# Antibody contacts on a DUF551 domain

The site on this DUF551 domain-containing protein from Alphaproteobacteria poses a mixed chemical problem. Nonpolar strand residues lie beside loops bearing aromatic, polar and charged groups, so a binder has to cover greasy surface without leaving buried polar atoms unpaired.

Target sequence: MDRYPIATAPKDGLAIIVSHPDVGAFVMCWNPTATNHLFAPGQTGMWEAPDRSMTWKEGEDGPTEWSHLPA

Starting antibody Fv: VH: QVQLVQSGAEVKKPGSSVKVSCKASGYTFKDLIISWVRQAPGQGLEYLGIIHPKRSFLTYNEKFKGRVTITADKSTSTAYMELSSLRSEDTAVYYCARMTFFKSELLEKTDVWGQGTMVTVSS VL: DVVMTQSPLSLPVTLGQPASISCRSSQSVVNLDGNTLLYWFQQRPGQSPRRLIYKVSNRASGVPDRFSGSGSGTDFTLKISRVEAEDVGVYYCMQAVGFQLTFGQGTKLEIK

The predicted pose of the binder on its target:
Amino acid sequence: MDRYPIATAPKDGLAIIVSHPDVGAFVMCWNPTATNHLFAPGQTGMWEAPDRSMTWKEGEDGPTEWSHLPA
Amino acid sequence: QVQLVQSGAEVKKPGSSVKVSCKASGYTFKDLIISWVRQAPGQGLEYLGIIHPKRSFLTYNEKFKGRVTITADKSTSTAYMELSSLRSEDTAVYYCARMTFFKSELLEKTDVWGQGTMVTVSS
Amino acid sequence: DVVMTQSPLSLPVTLGQPASISCRSSQSVVNLDGNTLLYWFQQRPGQSPRRLIYKVSNRASGVPDRFSGSGSGTDFTLKISRVEAEDVGVYYCMQAVGFQLTFGQGTKLEIK
């Protein structure tokens, strides 16, 4: 499975796998209206699990790579 | 050694909120990873959520649908779990635990649990 | 939700005899990384839980070698080769796929 830098990830709502070596890999979509006042006060837009159980902000602490969902 | 010390027992009325603290001591604060689990009297364990402050990562058990809020204060090495709209079935011991299921950490071999915080919800 | 079903729920054992606890998941517990995220915890009376086994078969730090985990697919087993008095308590299996953790009902181990 090919992995790509997170900076190239689609932010159109497509479900993809995002990952960080210290955390692991998760199925997420970009949600342009999602907020997280704890980790990203005043920001909108972040990675969100399809069931909304999980958010992960963009940036230094966020995911570093992505890949397509397996077929 | 690493220790997790939780706030004391609470008695709450239905409809109110409770906030349980979990203070970490020792050298683990750099990678404060806190899981929250509860146990109703005579019952099994139920997961609430995990916070990883260093990686800005947070997840919740879907079943609570926004009633649970997990936060951390890095300056005091303290994690918090707040449960709102309390019901009698929320009566339980609430645990914090430093443990991880993350792929890249050797912390998989160990866990540290808080002593538990009894929350009683009654009218 | 992934349902974890333990058997038996009550396990009286004579000291020095083996004990075996079964755990079945309602679906695969293999994570996106290919790891099988199946764990066992012990809770002694009046104490917080502690990790016994991580990722099916790996003993956590400080866990005696009389404890072993095994299994594959959706069927997993915790074994205690020789039960000691300190082993009294409740044992839980747990899966961690997608960080949506679910526990089995627990198995209460007692000395006859």
């Amino acid at each position: 499975m090919d992995r790509y830098p997170i900076a190239t990830a689609p932010k159109d709502g497509l479900a993809i796998i995002v990952s960080h070596p210290d955390v692991g890999a998760f199925v997420m979509c970009w949600n342009p209206t999602a907020t997280n006042h704890l980790f990203a006060p005043g920001q909108t837009g972040m990675w969100e699990a399809p069931d909304r159980s999980m958010t992960w902000k963009e940036g230094e602490d966020g995911p570093t790579e992505w890949s397509h969902l397996p077929a | 050694q690493v220790q997790l010390v939780q706030s004391g027992a609470e008695v709450k009325k239905p409809g109110s909120s409770v906030k349980v603290s979990c203070k970490a001591s020792g050298y683990t604060f750099k990678d404060l990873i806190i899981s929250w689990v509860r146990q109703a009297p005579g019952q099994g364990l139920e997961y609430l959520g995990i916070i990883h402050p260093k990686r800005s990562f947070l997840t919740y058990n879907e079943k609570f649908k926004g009633r649970v809020t997990i936060t951390a204060d890095k300056s005091t090495s303290t994690a918090y779990m707040e449960l709102s709209s309390l019901r009698s079935e929320d009566t339980a011991v609430y645990y914090c635990a430093r443990m991880t299921f993350f792929k890249s950490e050797l912390l998989e071999k160990t866990d540290v649990w808080g002593q538990g915080t009894m929350v009683t919800v009654s009218s | 939700d992934v349902v974890m079903t333990q058997s038996p729920l009550s396990l009286p054992v004579t000291l020095g005899q083996p004990a075996s606890i079964s755990c079945r998941s309602s679906q695969s517990v293999v994570n996106l990384d290919g790891n099988t995220l199946l764990y066992w915890f012990q809770q002694r009376p009046g104490q917080s839980p502690r990790r016994l086994i991580y990722k099916v078969s790996n003993r956590a730090s400080g866990v005696p070698d009389r404890f072993s985990g095994s299994g594959s697919g959706t069927d997993f087993t915790l074994k205690i080769s020789r039960v000691e008095a300190e082993d009294v308590g409740v044992y839980y299996c747990m899966q961690a796929v997608g960080f949506q953790l679910t526990f089995g009902q627990g198995t209460k181990l007692e000395i006859k």

All structures were modeled, and every outcome is a prediction drawn from them rather than a measurement. Numbering is sequential along each chain. Each variant was built on and compared with the baseline, the best design up to that point.

## CDR-H2 and the neighboring loops

Heavy-chain L58I/F102H gave a predicted gain and became the baseline. Leucine had only grazed the target, whereas isoleucine, branched nearer the backbone, settled against target F39. In CDR-H3, histidine kept phenylalanine's contact with target V23 and added G24. Either swap could have been responsible.

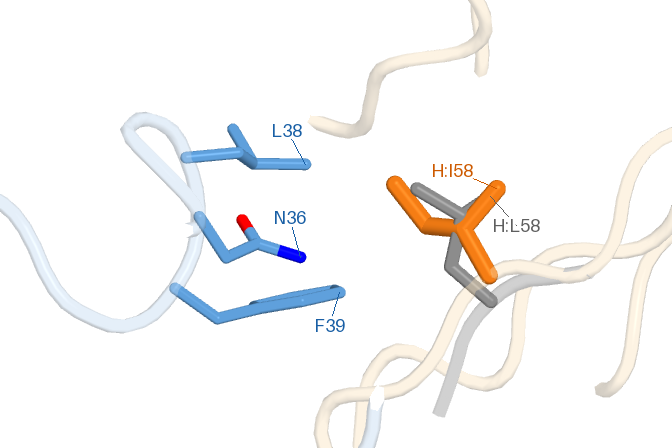
Heavy-chain L58I, with the old side chain gray, the new one orange, and target N36, L38 and F39 blue. Each close-up shows one of several predicted models, with close polar atoms joined by dashes; the text follows the consensus of the predictions, so the two can differ.

Heavy-chain T59N brought a predicted loss. Threonine had rested against target S53 and M54, while asparagine kept only M54. A compact, branched side chain may fit this loop better than an amide.

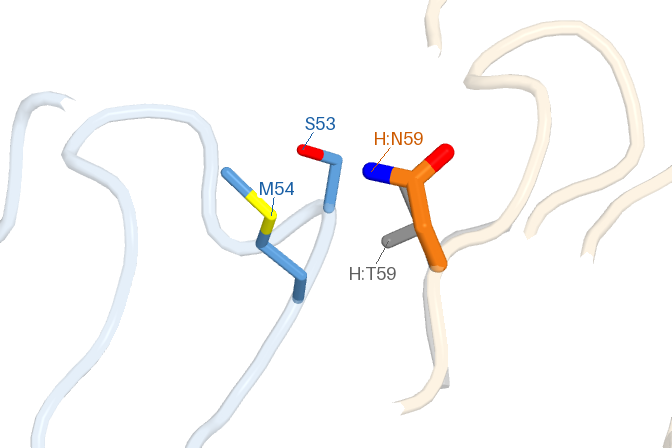
Heavy-chain T59N beside target S53 and M54.

Heavy-chain K54V with light-chain G98Q produced a predicted gain, and both were carried forward. Valine, like lysine, hardly met target D61. In CDR-L3, glutamine supplied a side chain where glycine had none, lying against target F26 and hydrogen-bonding to the V27 backbone. That makes it the likelier contributor, although it was not tested alone.

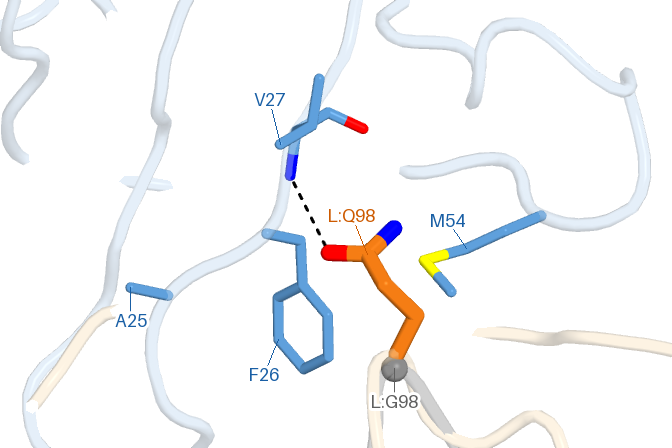
Light-chain G98Q with target A25, F26, V27 and M54.

A predicted loss followed heavy-chain T59Q with light-chain L32W. Glutamine added a hydrogen bond to target S53, but tryptophan retained only I17 of the target patch that leucine had covered, giving up F26 and V27. The indole may have been too bulky to lie along these strands.

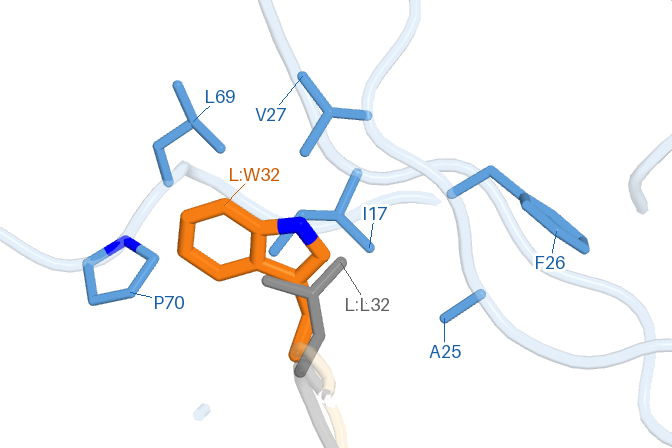
Light-chain L32W near target I17, A25, F26 and V27.

Heavy-chain R55N/K103I caused a large predicted loss. Arginine had hydrogen-bonded to target H20 and leaned on V23 and D61, while lysine had touched target P21. The variant could not be placed reliably, so its contacts were unknown.

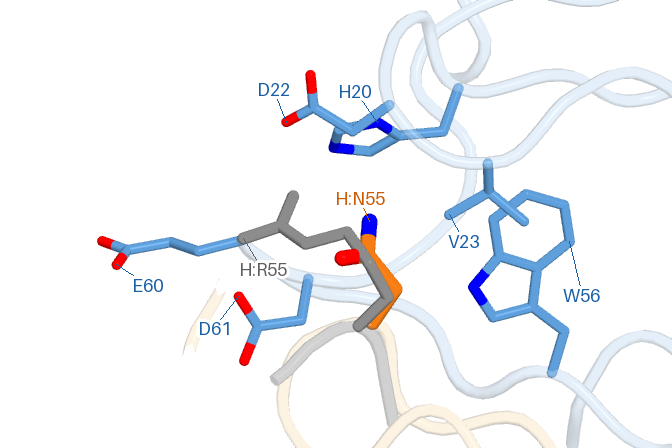
Heavy-chain R55N among target H20, D22, V23 and D61.

Heavy-chain P53F delivered a large predicted gain and joined the baseline. Proline had scarcely reached target F39, whereas phenylalanine packed against it, plausibly burying more aromatic surface. Replacing proline may also have let CDR-H2 resettle: heavy-chain H52 now met target V23, and heavy-chain R55 formed a salt bridge with target D22. Target S53 gained contact with heavy-chain E62 but lost its hydrogen bond to light-chain Q100.

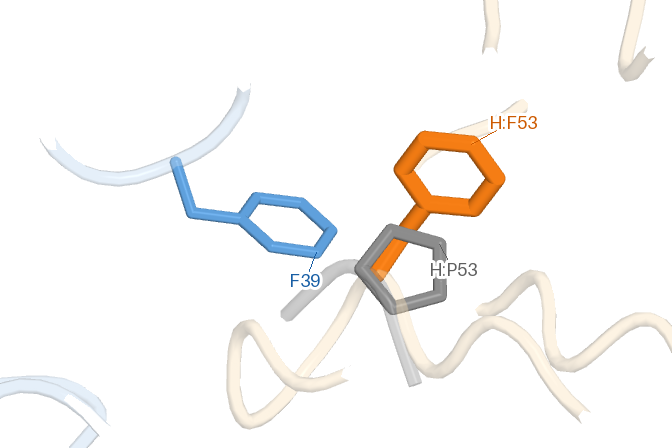
Heavy-chain P53F beside target F39.

## Around target H20, D22 and D61

For heavy-chain R55N/K103R, the predicted loss was large. Asparagine preserved the hydrogen bond to target H20 but, being neutral, gave up the D22 salt bridge. The arginine introduced in CDR-H3 sat near target R3. Lost attraction and added repulsion could both have contributed.

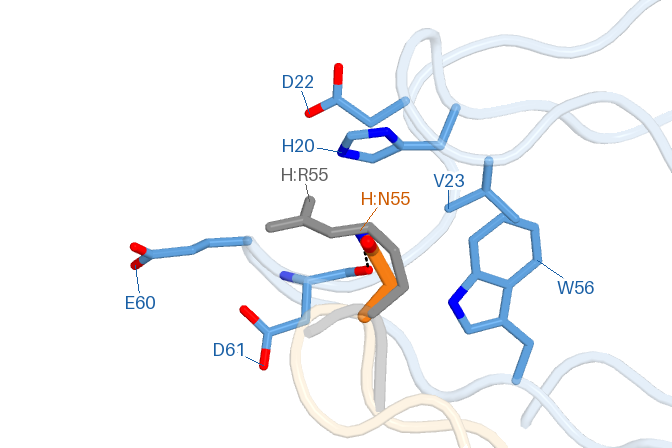
Heavy-chain R55N with target H20, D22, W56 and D61.

Light-chain D33L led to a predicted loss. Leucine reached target P21 and G24, where aspartate had only brushed G24. However, heavy-chain R55 lost its salt bridge and heavy-chain H52 left target V23, suggesting that the local packing came at a cost elsewhere.

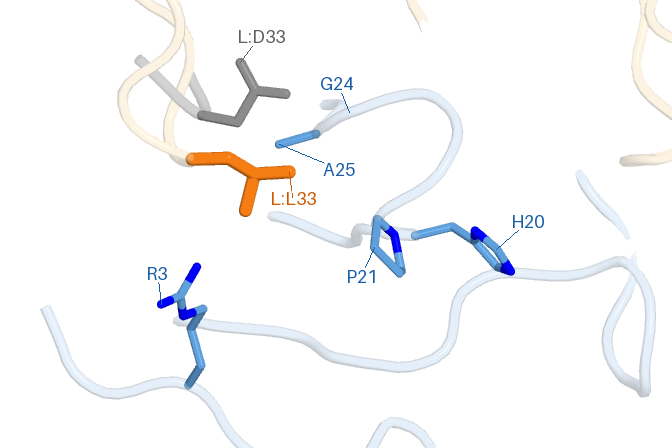
Light-chain D33L near target H20, P21 and G24.

Heavy-chain S56G/F57E resulted in a large predicted loss, with no dependable model of the complex. Serine had hydrogen-bonded to target D61, and phenylalanine had covered target V23, M54 and W56. A carboxylate would probably suit that nonpolar patch poorly, and glycine has no hydroxyl to offer.

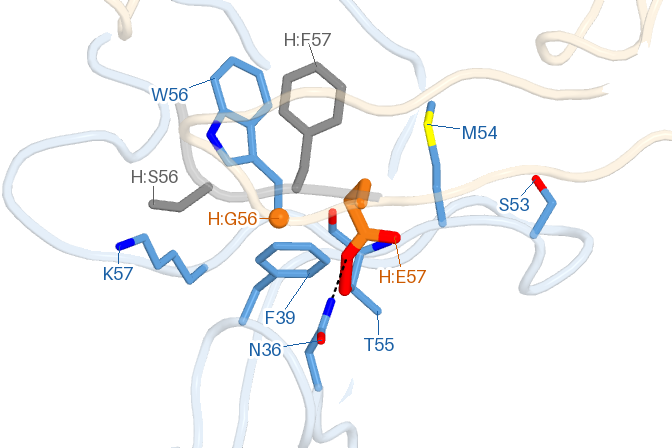
Heavy-chain S56G/F57E with target F39, M54, W56 and K57.

Pairing heavy-chain R55W with light-chain D33Y yielded a predicted loss. Tyrosine made broad new contact, including hydrogen bonds to target S19 and E65. Tryptophan covered much the same surface as arginine but lacked its hydrogen bond to target H20 and salt bridge to D22. Light-chain Q98 also lost its bond to target V27. The added contacts apparently did not compensate.

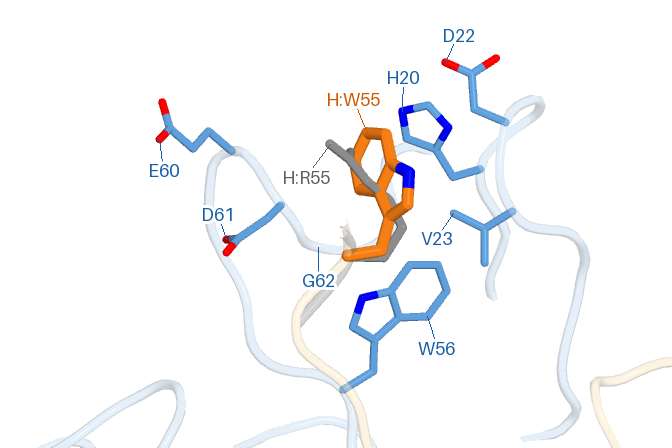
Heavy-chain R55W among target H20, D22, V23 and D61.

With heavy-chain S56I/T59H came a large predicted loss. Serine had fitted among target F39, K57 and D61, and threonine against target M54. The larger replacements may have crowded these loops, but the model was too uncertain to show this.

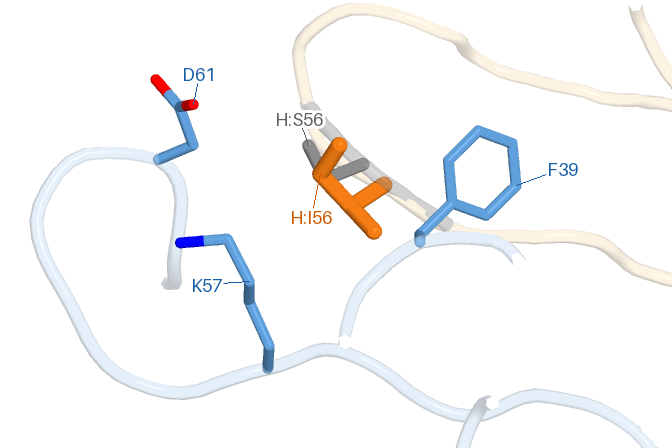
Heavy-chain S56I beside target F39, K57 and D61.

Heavy-chain R55K with light-chain L32I registered a large predicted loss. Lysine formed salt bridges with target D22 and D61, and isoleucine extended leucine's coverage to target F26 and V27. Yet the hydrogen bond to target H20 disappeared, heavy-chain F53 left target F39, and heavy-chain S56 lost its bond to target D61. Positive charge alone may not replace arginine's flat, hydrogen-bonding guanidinium group, though neither swap was isolated.

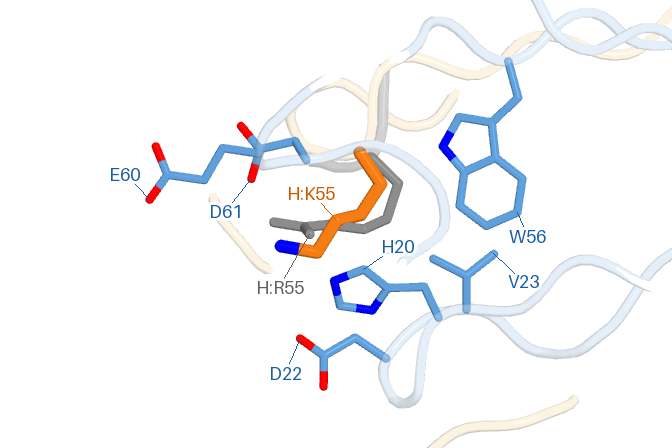
Heavy-chain R55K with target H20, D22, E60 and D61.

## The strand face around target F26

Light-chain N31A/L32A showed a predicted loss. Asparagine's faint contact with target G24 and A25 vanished, while the alanine replacing leucine still met target I17 and A25 and added F26. These contacts did not readily explain the result.

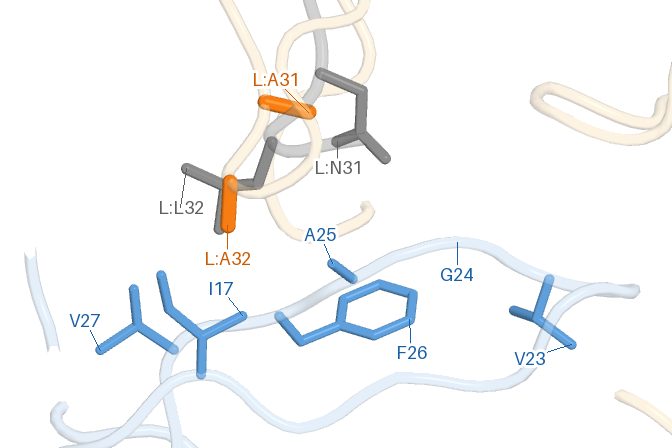
Light-chain N31A/L32A near target I17, G24, A25 and F26.

The single swap light-chain F99S incurred a large predicted loss. The ring had spanned target V23 and F26, whereas serine only skimmed F26. Several CDR-H2 contacts also lapsed, so the ring probably both covered nonpolar surface and steadied the wider interface.

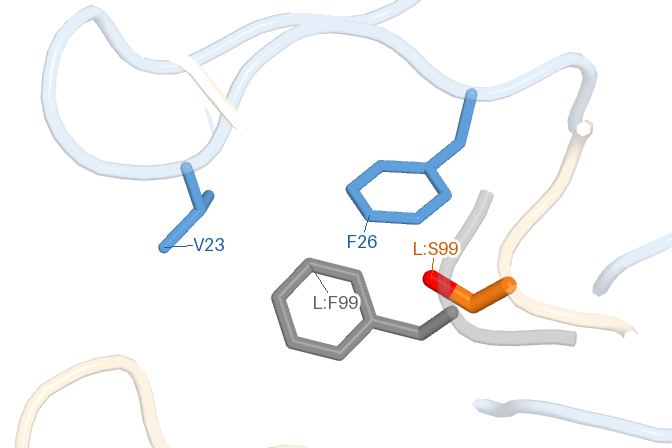
Light-chain F99S beside target V23 and F26.

## CDR-H2 against target V23, F39 and M54

A large predicted loss accompanied heavy-chain S56R/I58T. Arginine replaced serine's hydrogen bond to target D61 with a salt bridge and bonded to the F39 backbone, but lost contact with K57. Threonine gave up isoleucine's packing against target F39. Extra bulk at the first position or less nonpolar cover at the second could explain this.

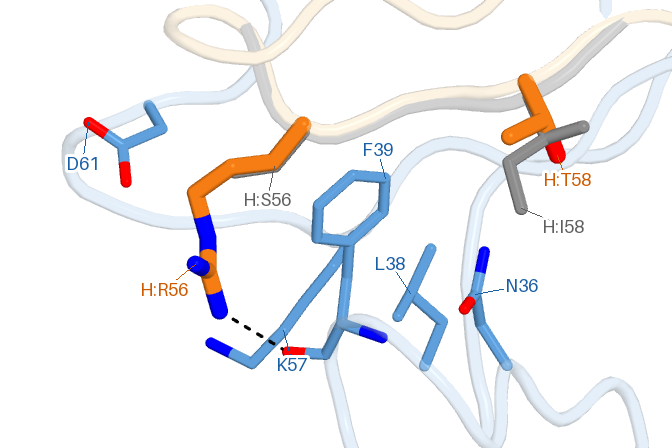
Heavy-chain S56R/I58T with target L38, F39, K57 and D61.

Heavy-chain S56G/F57I came out as a large predicted loss. Isoleucine still reached target V23, M54 and W56, but glycine lacked serine's packing and its hydrogen bond to target D61. Heavy-chain H52 and F53 also lost their packing. A looser loop, the missing aromatic ring, or both may have been responsible.

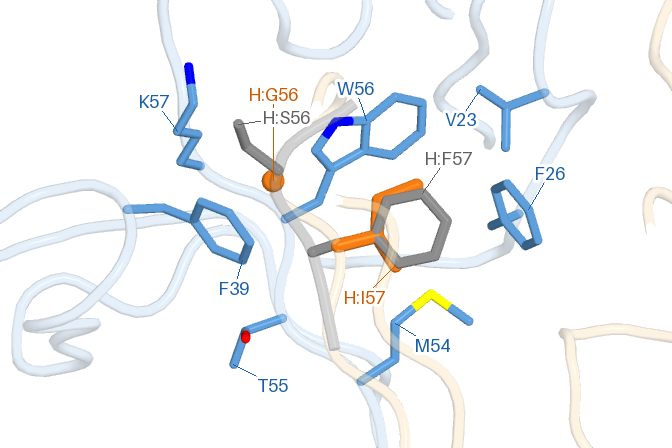
Heavy-chain S56G/F57I among target V23, F39, M54 and W56.

Combining heavy-chain H52W with light-chain D33A meant a large predicted loss. Tryptophan met target V23 as histidine had, and alanine shed only a marginal contact with target G24. Elsewhere, heavy-chain S56 parted from target D61 and light-chain F99 from target V23, perhaps because the larger ring displaced its neighbors.

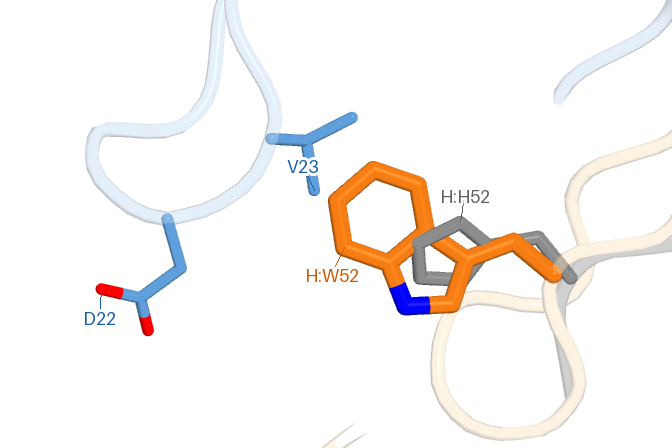
Heavy-chain H52W beside target D22 and V23.

Heavy-chain T59D alone gave a large predicted loss and no trustworthy bound arrangement. Threonine had lain against target M54, and burying a charge beside that nonpolar side chain would likely be costly.

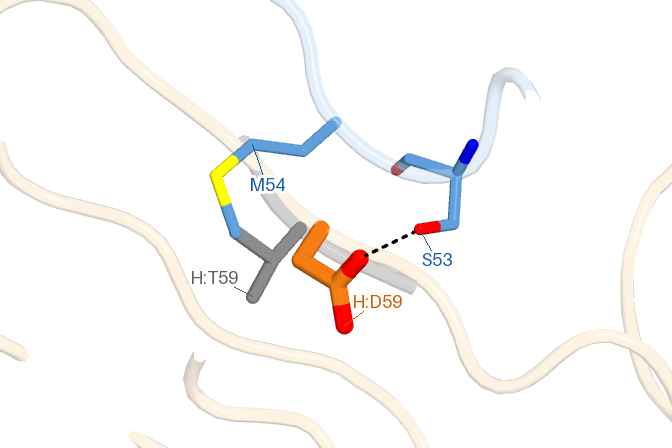
Heavy-chain T59D near target S53 and M54.

## The whole interface

The best design carried heavy-chain P53F/K54V/L58I/F102H and light-chain G98Q. It showed a large predicted gain over the start, with a confidently modeled interface.

Its sequence: VH: QVQLVQSGAEVKKPGSSVKVSCKASGYTFKDLIISWVRQAPGQGLEYLGIIHFVRSFITYNEKFKGRVTITADKSTSTAYMELSSLRSEDTAVYYCARMTFHKSELLEKTDVWGQGTMVTVSS VL: DVVMTQSPLSLPVTLGQPASISCRSSQSVVNLDGNTLLYWFQQRPGQSPRRLIYKVSNRASGVPDRFSGSGSGTDFTLKISRVEAEDVGVYYCMQAVQFQLTFGQGTKLEIK

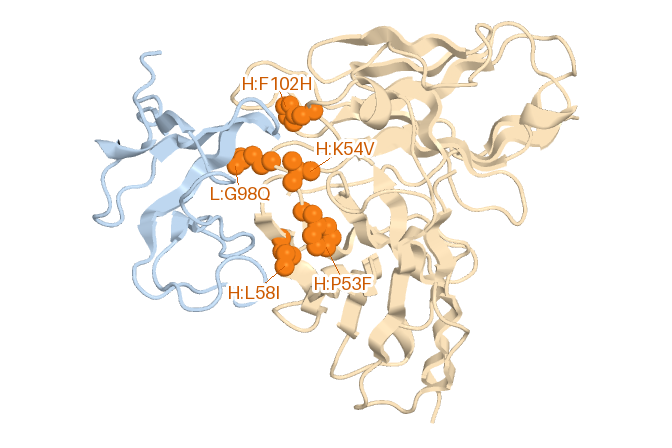
The final complex, with the target pale blue, the binder pale orange, and side chains that differ from the start as orange spheres.

The predictions favor an interface carried mainly by CDR-H2, with nonpolar cover on three target patches. Target F39 takes aromatic heavy-chain F53 alongside branched I51 and I58. Target V23, M54 and W56 take the ring of heavy-chain F57, with heavy-chain H52 and H102 also meeting V23. The strand face takes aromatic light-chain F99 and aliphatic L32, while light-chain Q98 reaches the target backbone with its amide.

Among the polar positions, the predictions favor heavy-chain R55 for target H20 and D22, small heavy-chain S56 for target D61, and compact, neutral heavy-chain T59 beside target M54. The first two preferences rest on paired swaps.

They disfavor acidic residues facing target M54, a small polar residue in place of light-chain F99, and probably extra bulk at heavy-chain 52, 56 and 59 or light-chain 32. New contacts at the rim, as at light-chain 33, are not expected to help when central ones are lost in exchange.